Antibody Fv design against a YjdM C-terminal domain protein

The target was a bacterial Protein YjdM C-terminal domain-containing protein.

Target sequence: MAEDRRVWKDAFGNELKDGDSVTAIKDLKVRGSSSVVKVGTKVKNIRLSEGDHDIDCKIEGFGAMQLKSEYIKKA

Starting Fv, numbered sequentially along each chain: VH: QVQLVQSGAEVKKPGASVKVSCKVSGYTLTDLNTHWVRQAPGKGLEWMGGFYSVDDIIIYAQKFQGRVTMTEDTSTDTAYMELSSLRSEDTAVYYCATEPTDDDEELSDVPWGRGTLVTVSS VL: QSALTQPPSASGSPGQSVTISCTGTSSDVGYIGDVSWYQQHPGKAPKLMIYEVSKRPSGVPDRFSGSKSGNTASLTVSGLQAEDEADYYCSSDPGPDDLMVFGTGTKVTVL

Structure prediction before any mutation:
């Protein structure tokens, strides 16, 4: 079985790797703080995740978070 | 009426992991933000993180980053929190708590879960 | 990690009022954003009493009121009743690395 050879891709099909820089391609709404990660927000040094969420990252103003790769673009 | 039903108490050894579940009924999980909060015996409430459903974002409190994983199964309306590398100081009651994703929705009497006691002892 | 500071205890006789403060760090203004207050009886889960500083969920009596001034939020419980004896916690968004933090807790005793 080859199911553990996952390839992570951004919203445009570009392959992602640990340490990549990405940007948000839409506003991402967070509740509890009434805060929004704005489109164009840059995120450096991502880590890829095997779970349902593709991206581990840290964003200033929000702390450590997980996102889906469909909401980001490789820089 | 919204109900949050949590899994039963667990006893774990140091170094193990625990996965606590929180089943939501009376509401659709994707219409809720779900928070996990713990309380050590005789201590206060401690936020561990939240699952924000509008754009499917998970945010972890810095203290727990790297040890906590929060997931949801929308087919069963069940939220999960897994805490790894357990230590004796992780002994606590673990609560799930929800809020509507819609800012304009008046908070109804949406209770917290009743809590799940996790005991970590050698 | 930042905590919101509350007095450890407060007390009043039946029918009186108590006010519980919830203060961010002394160097920070405005870190108390959306403030919620929770009531917790022994062995029970917390119950939301106040959200968005001063709003009450359905079913919470109007003798529970919230306010905010500067970096301090307050919960006032008027017309104290025996069932108000409980622990009370505030919560707020404290700053850039955590979205939510709970206060240190206040034990209210009804004399």
């Amino acid at each position: 079985m080859a199911e553990d050879r996952r390839v992570w891709k951004d919203a445009f099909g570009n392959e992602l790797k640990d340490g990549d820089s990405v940007t948000a391609i839409k506003d991402l709404k967070v509740r509890g703080s009434s805060s929004v990660v704005k489109v164009g927000t840059k995120v450096k040094n991502i880590r890829l995740s095997e779970g349902d969420h593709d991206i581990d990252c840290k964003i200033e103003g929000f702390g450590a978070m997980q996102l889906k790769s469909e909401y980001i673009k490789k820089a | 009426q919204v109900q949050l039903v949590q899994s039963g108490a667990e006893v774990k050894k140091p170094g193990a992991s625990v996965k606590v579940s929180c089943k939501v009924s009376g509401y659709t999980l994707t219409d809720l933000n779900t928070h996990w909060v713990r309380q050590a015996p005789g201590k206060g409430l401690e936020w561990m993180g939240g699952f924000y459903s509008v754009d499917d974002i998970i945010i972890y409190a810095q203290k727990f980053q790297g040890r906590v994983t929060m997931t949801e199964d929308t087919s069963t309306d069940t939220a999960y929190m897994e805490l790894s590398s357990l230590r004796s100081e992780d002994t606590a009651v673990y609560y799930c708590a929800t809020e509507p994703t819609d800012d304009d929705e008046e908070l109804s009497d949406v209770p917290w879960g009743r809590g799940t006691l996790v005991t970590v002892s050698s | 990690q930042s905590a919101l500071t509350q007095p450890p205890s407060a007390s009043g006789s039946p029918g009186q009022s108590v006010t519980i403060s919830c203060t961010g760090t002394s160097s920070d203004v405005g870190y108390i954003g959306d403030v919620s207050w929770y009531q917790q009886h022994p062995g029970k889960a917390p119950k939301l009493m106040i959200y968005e500083v001063s709003k009450r969920p359905s079913g919470v009596p109007d003798r529970f009121s919230g306010s905010k001034s500067g970096n301090t939020a307050s919960l006032t419980v008027s017309g104290l009743q025996a069932e108000d004896e409980a622990d009370y916690y505030c919560s707020s968004d404290p700053g850039p690395d955590d979205l939510m933090v709970f206060g240190t807790g206040t034990k209210v005793t009804v004399l």

All structures and binding effects were computed, not measured.

1. Aspartate in place of heavy-chain Glu106 was predicted to leave binding essentially unchanged. Neither side chain made a lasting contact with the target from this CDR-H3 position, so shortening the acid probably mattered little. The starting design remained the running best.

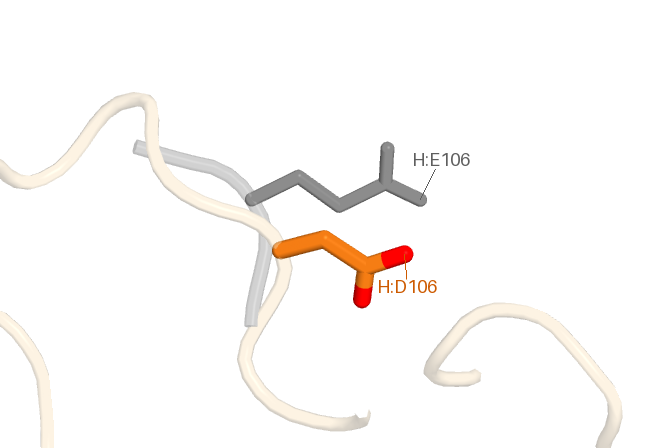
Aspartate in place of heavy-chain Glu106, with no target residue near enough to draw; close-ups show old side chains in gray, new ones in orange and target residues in blue. Here and below, any dashes link polar atoms that lie close in one sampled model; only those that persist from model to model count as bonds in the text.

2. Scoring isoleucine in place of heavy-chain Tyr52 suggested much poorer binding. The tyrosine, in CDR-H2, had rested against target Val30 and Arg31, and the variant could not be placed reliably on the target. A short, branched side chain probably could not supply the broad surface of a ring. The change was dropped.

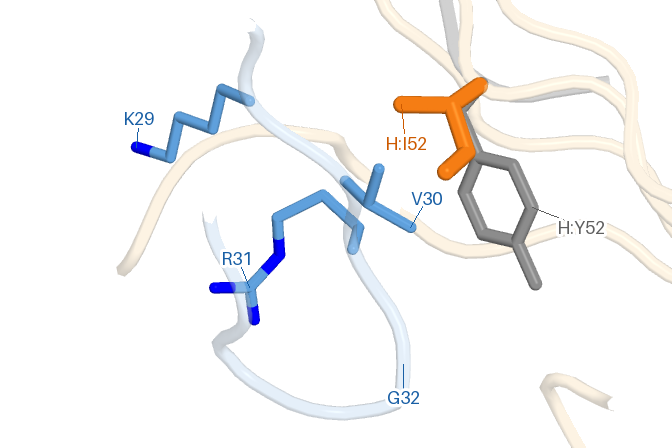
Isoleucine in place of heavy-chain Tyr52, beside target Lys29, Val30 and Arg31.

3. The variant with glycine in place of heavy-chain Asp55 and tyrosine in place of light-chain Asp34 performed far worse than the running best in the predictions. Asp55 had formed a salt bridge with target Lys26, touched Leu28 and hydrogen-bonded to the Lys29 backbone, whereas light-chain Asp34 had no stable contact. No dependable complex emerged. Removing the side chain at 55 was the likelier cause, though neither change was tested alone. Both were discarded.

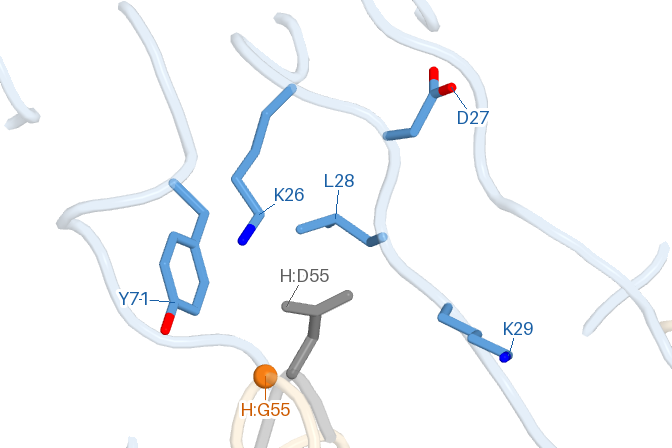
Glycine in place of heavy-chain Asp55, near target Lys26, Leu28 and Lys29.

4. Leucine in place of heavy-chain Ile57 sharply weakened predicted binding. The isoleucine had sat against a hydrophobic patch formed by target Leu28, Val30 and Met65, and the variant's position on the target was uncertain. Leucine has the same size but branches farther from the backbone, so shape appeared to matter as well as hydrophobicity. Ile57 stayed.

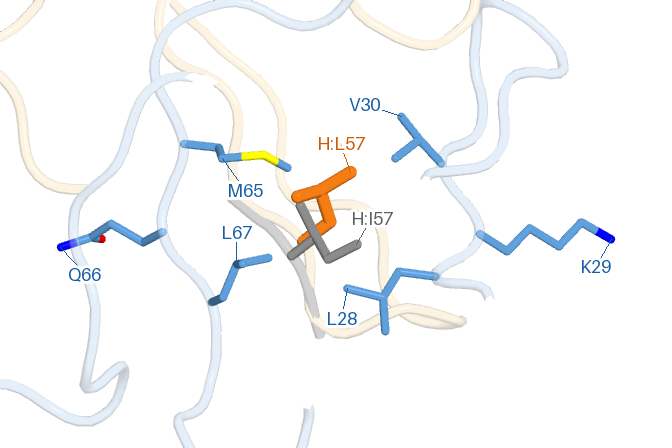
Leucine in place of heavy-chain Ile57, among target Leu28, Val30, Met65 and Leu67.

5. Scoring serine in place of heavy-chain Tyr52 with asparagine in place of heavy-chain Asp56 suggested far poorer binding. Asp56 had hydrogen-bonded to target His53 and formed a salt bridge with Lys68. Asparagine removed that charge, while serine removed the ring beside target Val30 and Arg31. Either loss could explain why no convincing binding mode was found. Neither change was kept.

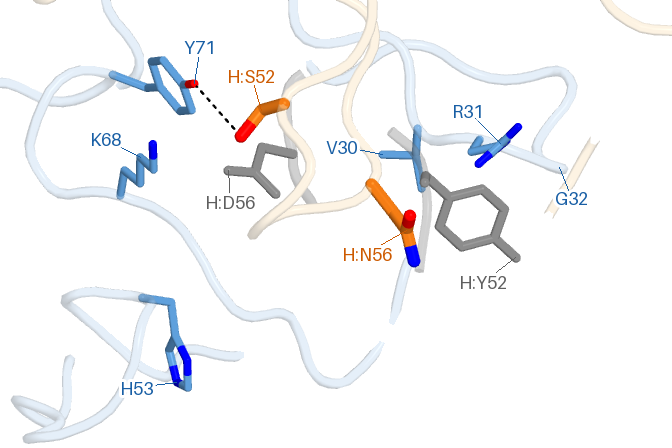
Serine in place of heavy-chain Tyr52 and asparagine in place of heavy-chain Asp56, with target Val30, Arg31, His53 and Lys68.

6. The variant with threonine in place of heavy-chain Ile57, methionine in place of heavy-chain Ile59 and leucine in place of light-chain Asp93 was predicted to perform far below the running best. The isoleucines had together covered target Leu28, Val30, Phe62 and Met65; Asp93 had no persistent contact. The complex could not be modelled with confidence. A polar threonine and a flexible methionine may have suited this greasy surface poorly, but the effects were not separable. All were dropped.

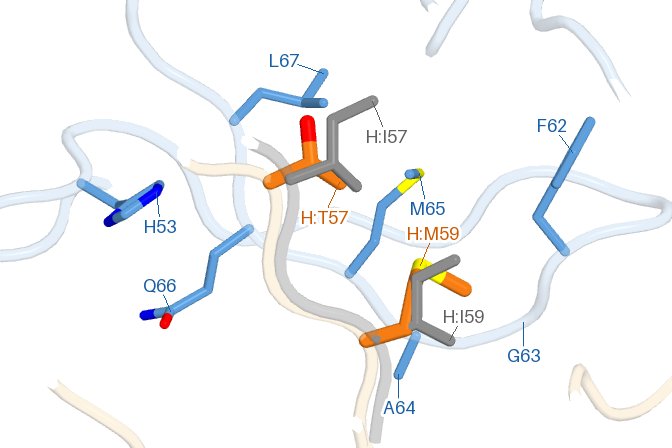
Threonine in place of heavy-chain Ile57 and methionine in place of heavy-chain Ile59, near target Phe62, Met65 and Leu67.

7. Serine in place of heavy-chain Ile58, together with asparagine in place of light-chain Pro96, greatly weakened predicted binding. Ile58 had leaned on target His53 and Gln66 and shared a backbone hydrogen bond with Gln66. Pro96, in CDR-L3, had made backbone contacts along target Gly61 to Gly63. The variant found no reliable placement, perhaps because serine offered less packing surface and favors an extended backbone less, although the light-chain change may have contributed. The pair was set aside.

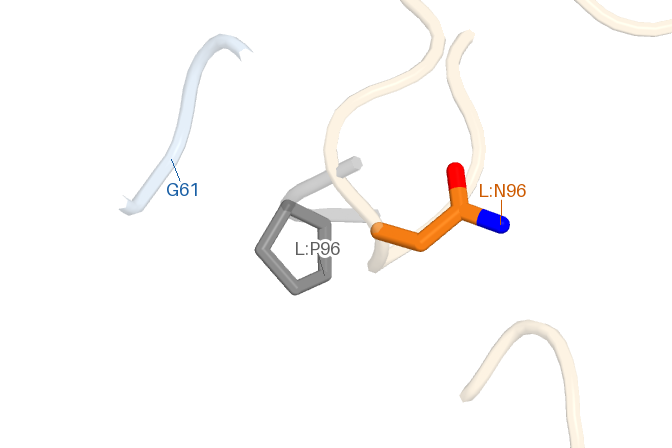
Asparagine in place of light-chain Pro96, beside target Gly61.

8. Scoring glutamate in place of heavy-chain Val54 with lysine in place of light-chain Pro96 suggested better binding. Val54 had lain against target Lys29, while the glutamate only grazed Lys26. Lys96 kept none of the proline's contacts, and heavy-chain Asp103 lost its salt bridge to target Lys29. These contacts did not explain the gain. An acid near the target's lysines may have helped, but neither change was isolated. This variant became the running best.

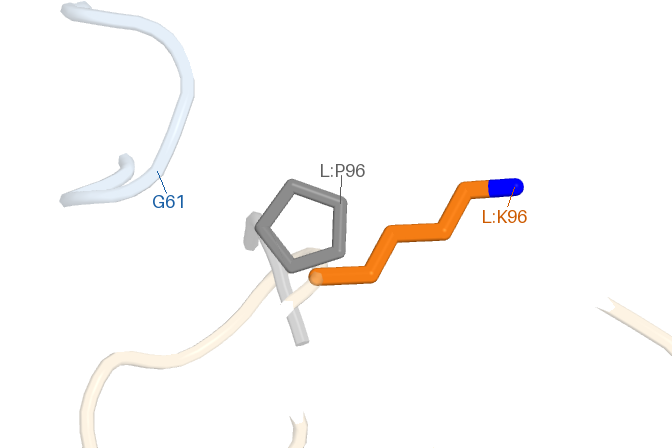
Lysine in place of light-chain Pro96, beside target Gly61.

9. The variant with lysine in place of heavy-chain Ile59 was computed to perform much worse than the running best. The isoleucine had nestled against target Phe62 and Met65, and with lysine no trustworthy complex was obtained. Burying a charge against these nonpolar side chains would probably be costly. Ile59 was retained.

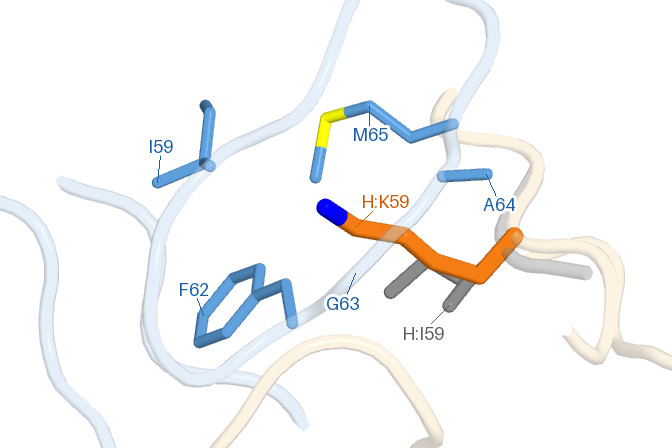
Lysine in place of heavy-chain Ile59, near target Phe62 and Met65.

10. Tyrosine in place of heavy-chain Asp55, serine in place of heavy-chain Asp103 and aspartate in place of heavy-chain Glu106 together strengthened predicted binding. In the running best, Asp55 had a backbone hydrogen bond with target Lys26 and touched Leu28; the tyrosine spread across Lys26, Leu28 and Tyr71. Ser103 only brushed target Arg31, where Asp103 had packed, and Asp106 came just within its reach. Heavy-chain Asp56 lost a hydrogen bond to target His53. The ring's wider coverage was a plausible source of the gain, but it was not tested alone. All three changes entered the running best.

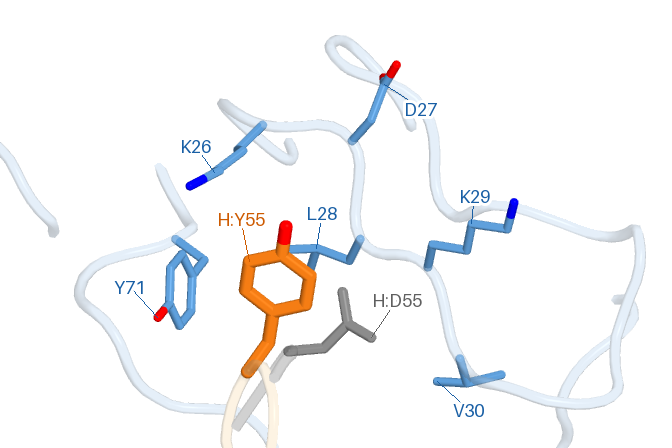
Tyrosine in place of heavy-chain Asp55, with target Lys26, Leu28 and Tyr71.

11. Scoring lysine in place of heavy-chain Tyr55 with leucine in place of heavy-chain Asp56 suggested much poorer binding. The variant had no well-defined position on the target. It gave up both the ring against target Lys26, Leu28 and Tyr71 and the acid paired with Lys68, and the added positive charge may have been repelled by those lysines. Neither change was carried forward.

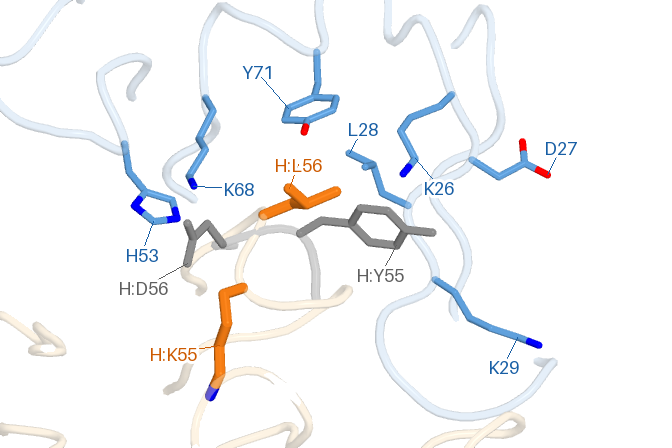
Lysine in place of heavy-chain Tyr55 and leucine in place of heavy-chain Asp56, with target Lys26, Leu28, His53, Lys68 and Tyr71.

12. The variant with valine in place of heavy-chain Ile57, lysine in place of heavy-chain Thr101 and isoleucine in place of heavy-chain Leu107 was predicted to perform worse than the running best. Ile57 had reached target Leu28 and Leu67, but the shorter valine kept only Leu67. Ile107 had a fainter contact with target Arg31 than the leucine had, and position 101 merely skimmed Arg31 before and after. Thinner packing probably contributed, though no single change could be blamed. The running best stood.

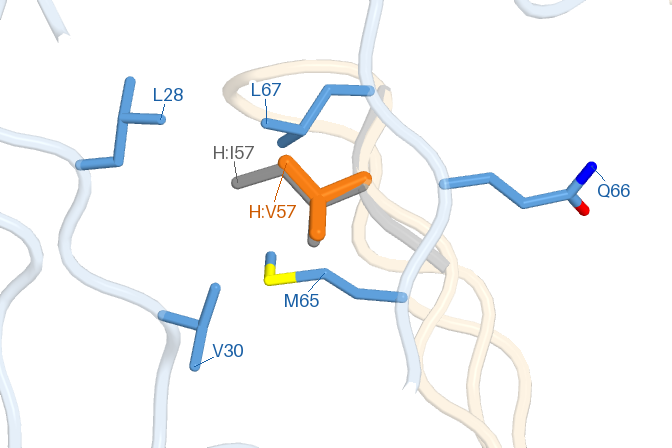
Valine in place of heavy-chain Ile57, near target Leu28, Met65 and Leu67.

13. Aspartate in place of heavy-chain Glu99, with methionine in place of heavy-chain Asp102, severely weakened predicted binding. Both CDR-H3 residues had engaged target Arg31, Glu99 by packing and Asp102 through a backbone hydrogen bond. The variant could not be positioned with any certainty. Shortening one acid and removing the other may have left the arginine poorly accommodated. Both changes were dropped.

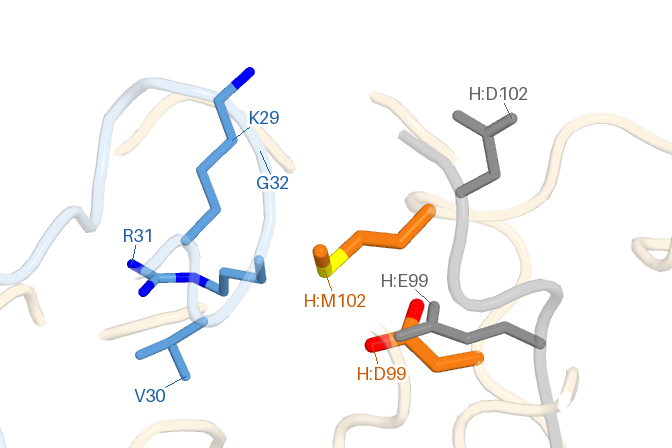
Aspartate in place of heavy-chain Glu99 and methionine in place of heavy-chain Asp102, near target Val30 and Arg31.

14. Scoring phenylalanine in place of heavy-chain Tyr52 suggested better binding. In the running best the tyrosine had contacted only target Val30, whereas phenylalanine met both Val30 and Arg31. Heavy-chain His35 gained contact with target Arg31, Tyr55 with Lys29, and Ile57 with Met65, while heavy-chain Pro100, Asp102 and Glu105 lost backbone hydrogen bonds to Arg31. Given the isoleucine and serine variants, the ring seemed to be what mattered, and shedding the hydroxyl may have allowed a closer fit. This variant became the running best.

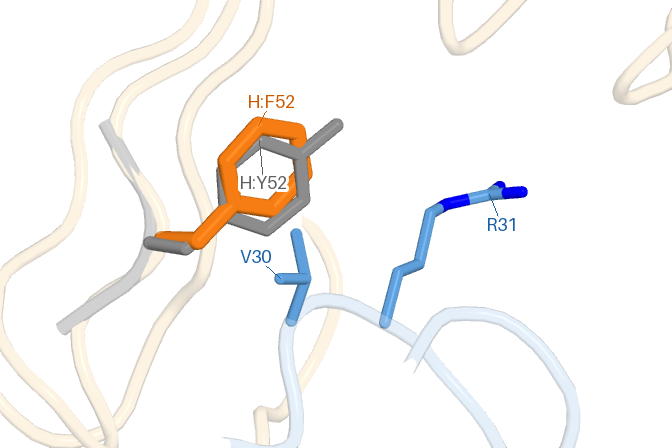
Phenylalanine in place of heavy-chain Tyr52, beside target Val30 and Arg31.

15. The variant with arginine in place of heavy-chain Tyr55 performed far worse than the running best in the predictions. The tyrosine had covered target Lys26, Leu28, Lys29 and Tyr71, and arginine yielded no credible complex. As with lysine here, a positive charge was probably unwelcome beside the target's lysines. Tyr55 stayed.

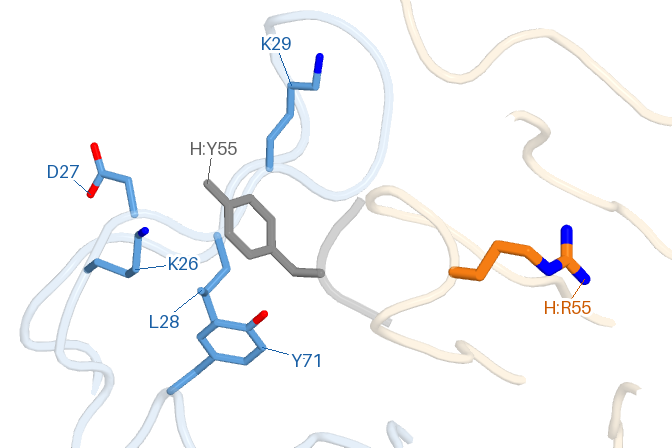
Arginine in place of heavy-chain Tyr55, with target Lys26, Leu28, Lys29 and Tyr71.

The best design overall came from trial 14. It had a confidently modelled interface and was predicted to bind far better than the start. It carried heavy-chain Phe52, Glu54, Tyr55, Ser103 and Asp106, and light-chain Lys96.

Final sequence: VH: QVQLVQSGAEVKKPGASVKVSCKVSGYTLTDLNTHWVRQAPGKGLEWMGGFFSEYDIIIYAQKFQGRVTMTEDTSTDTAYMELSSLRSEDTAVYYCATEPTDSDEDLSDVPWGRGTLVTVSS VL: QSALTQPPSASGSPGQSVTISCTGTSSDVGYIGDVSWYQQHPGKAPKLMIYEVSKRPSGVPDRFSGSKSGNTASLTVSGLQAEDEADYYCSSDPGKDDLMVFGTGTKVTVL

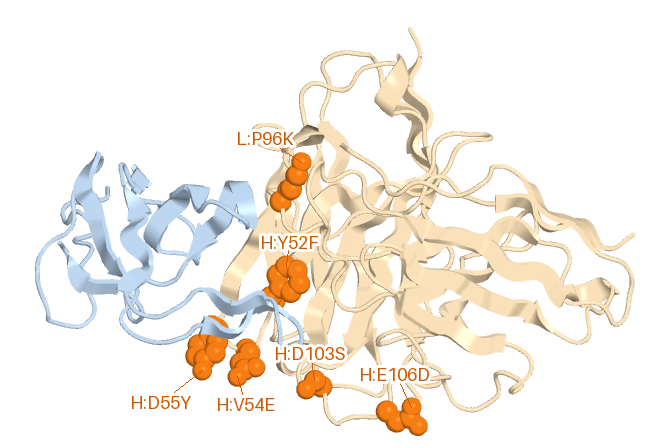
The final complex, with the target in pale blue, the binder in pale orange and side chains differing from the start as orange spheres.

The predictions favored an interface carried by CDR-H2. They preferred aromatic rings at heavy-chain 52, against target Val30 and Arg31, and at 55, against Lys26, Leu28, Lys29 and Tyr71. Isoleucines at heavy-chain 57 and 59 suited the hydrophobic surface of target Leu28, Phe62, Met65 and Leu67. Heavy-chain Ile58 and Tyr60 paired backbone to backbone with target Gln66 and Ala64.

Acids complemented the surrounding positive charges: in the final model, heavy-chain Glu54, Asp56 and Glu99 formed salt bridges with target Lys29, Lys68 and Arg31, respectively. The predictions argued against positive charge at heavy-chain 55 or 59, losing the ring at 52, and even conservative replacement of Ile57. Less certainly, because these changes came only in combinations, they disfavored removing the acid at heavy-chain 56, shrinking Ile58, or altering Glu99 and Asp102.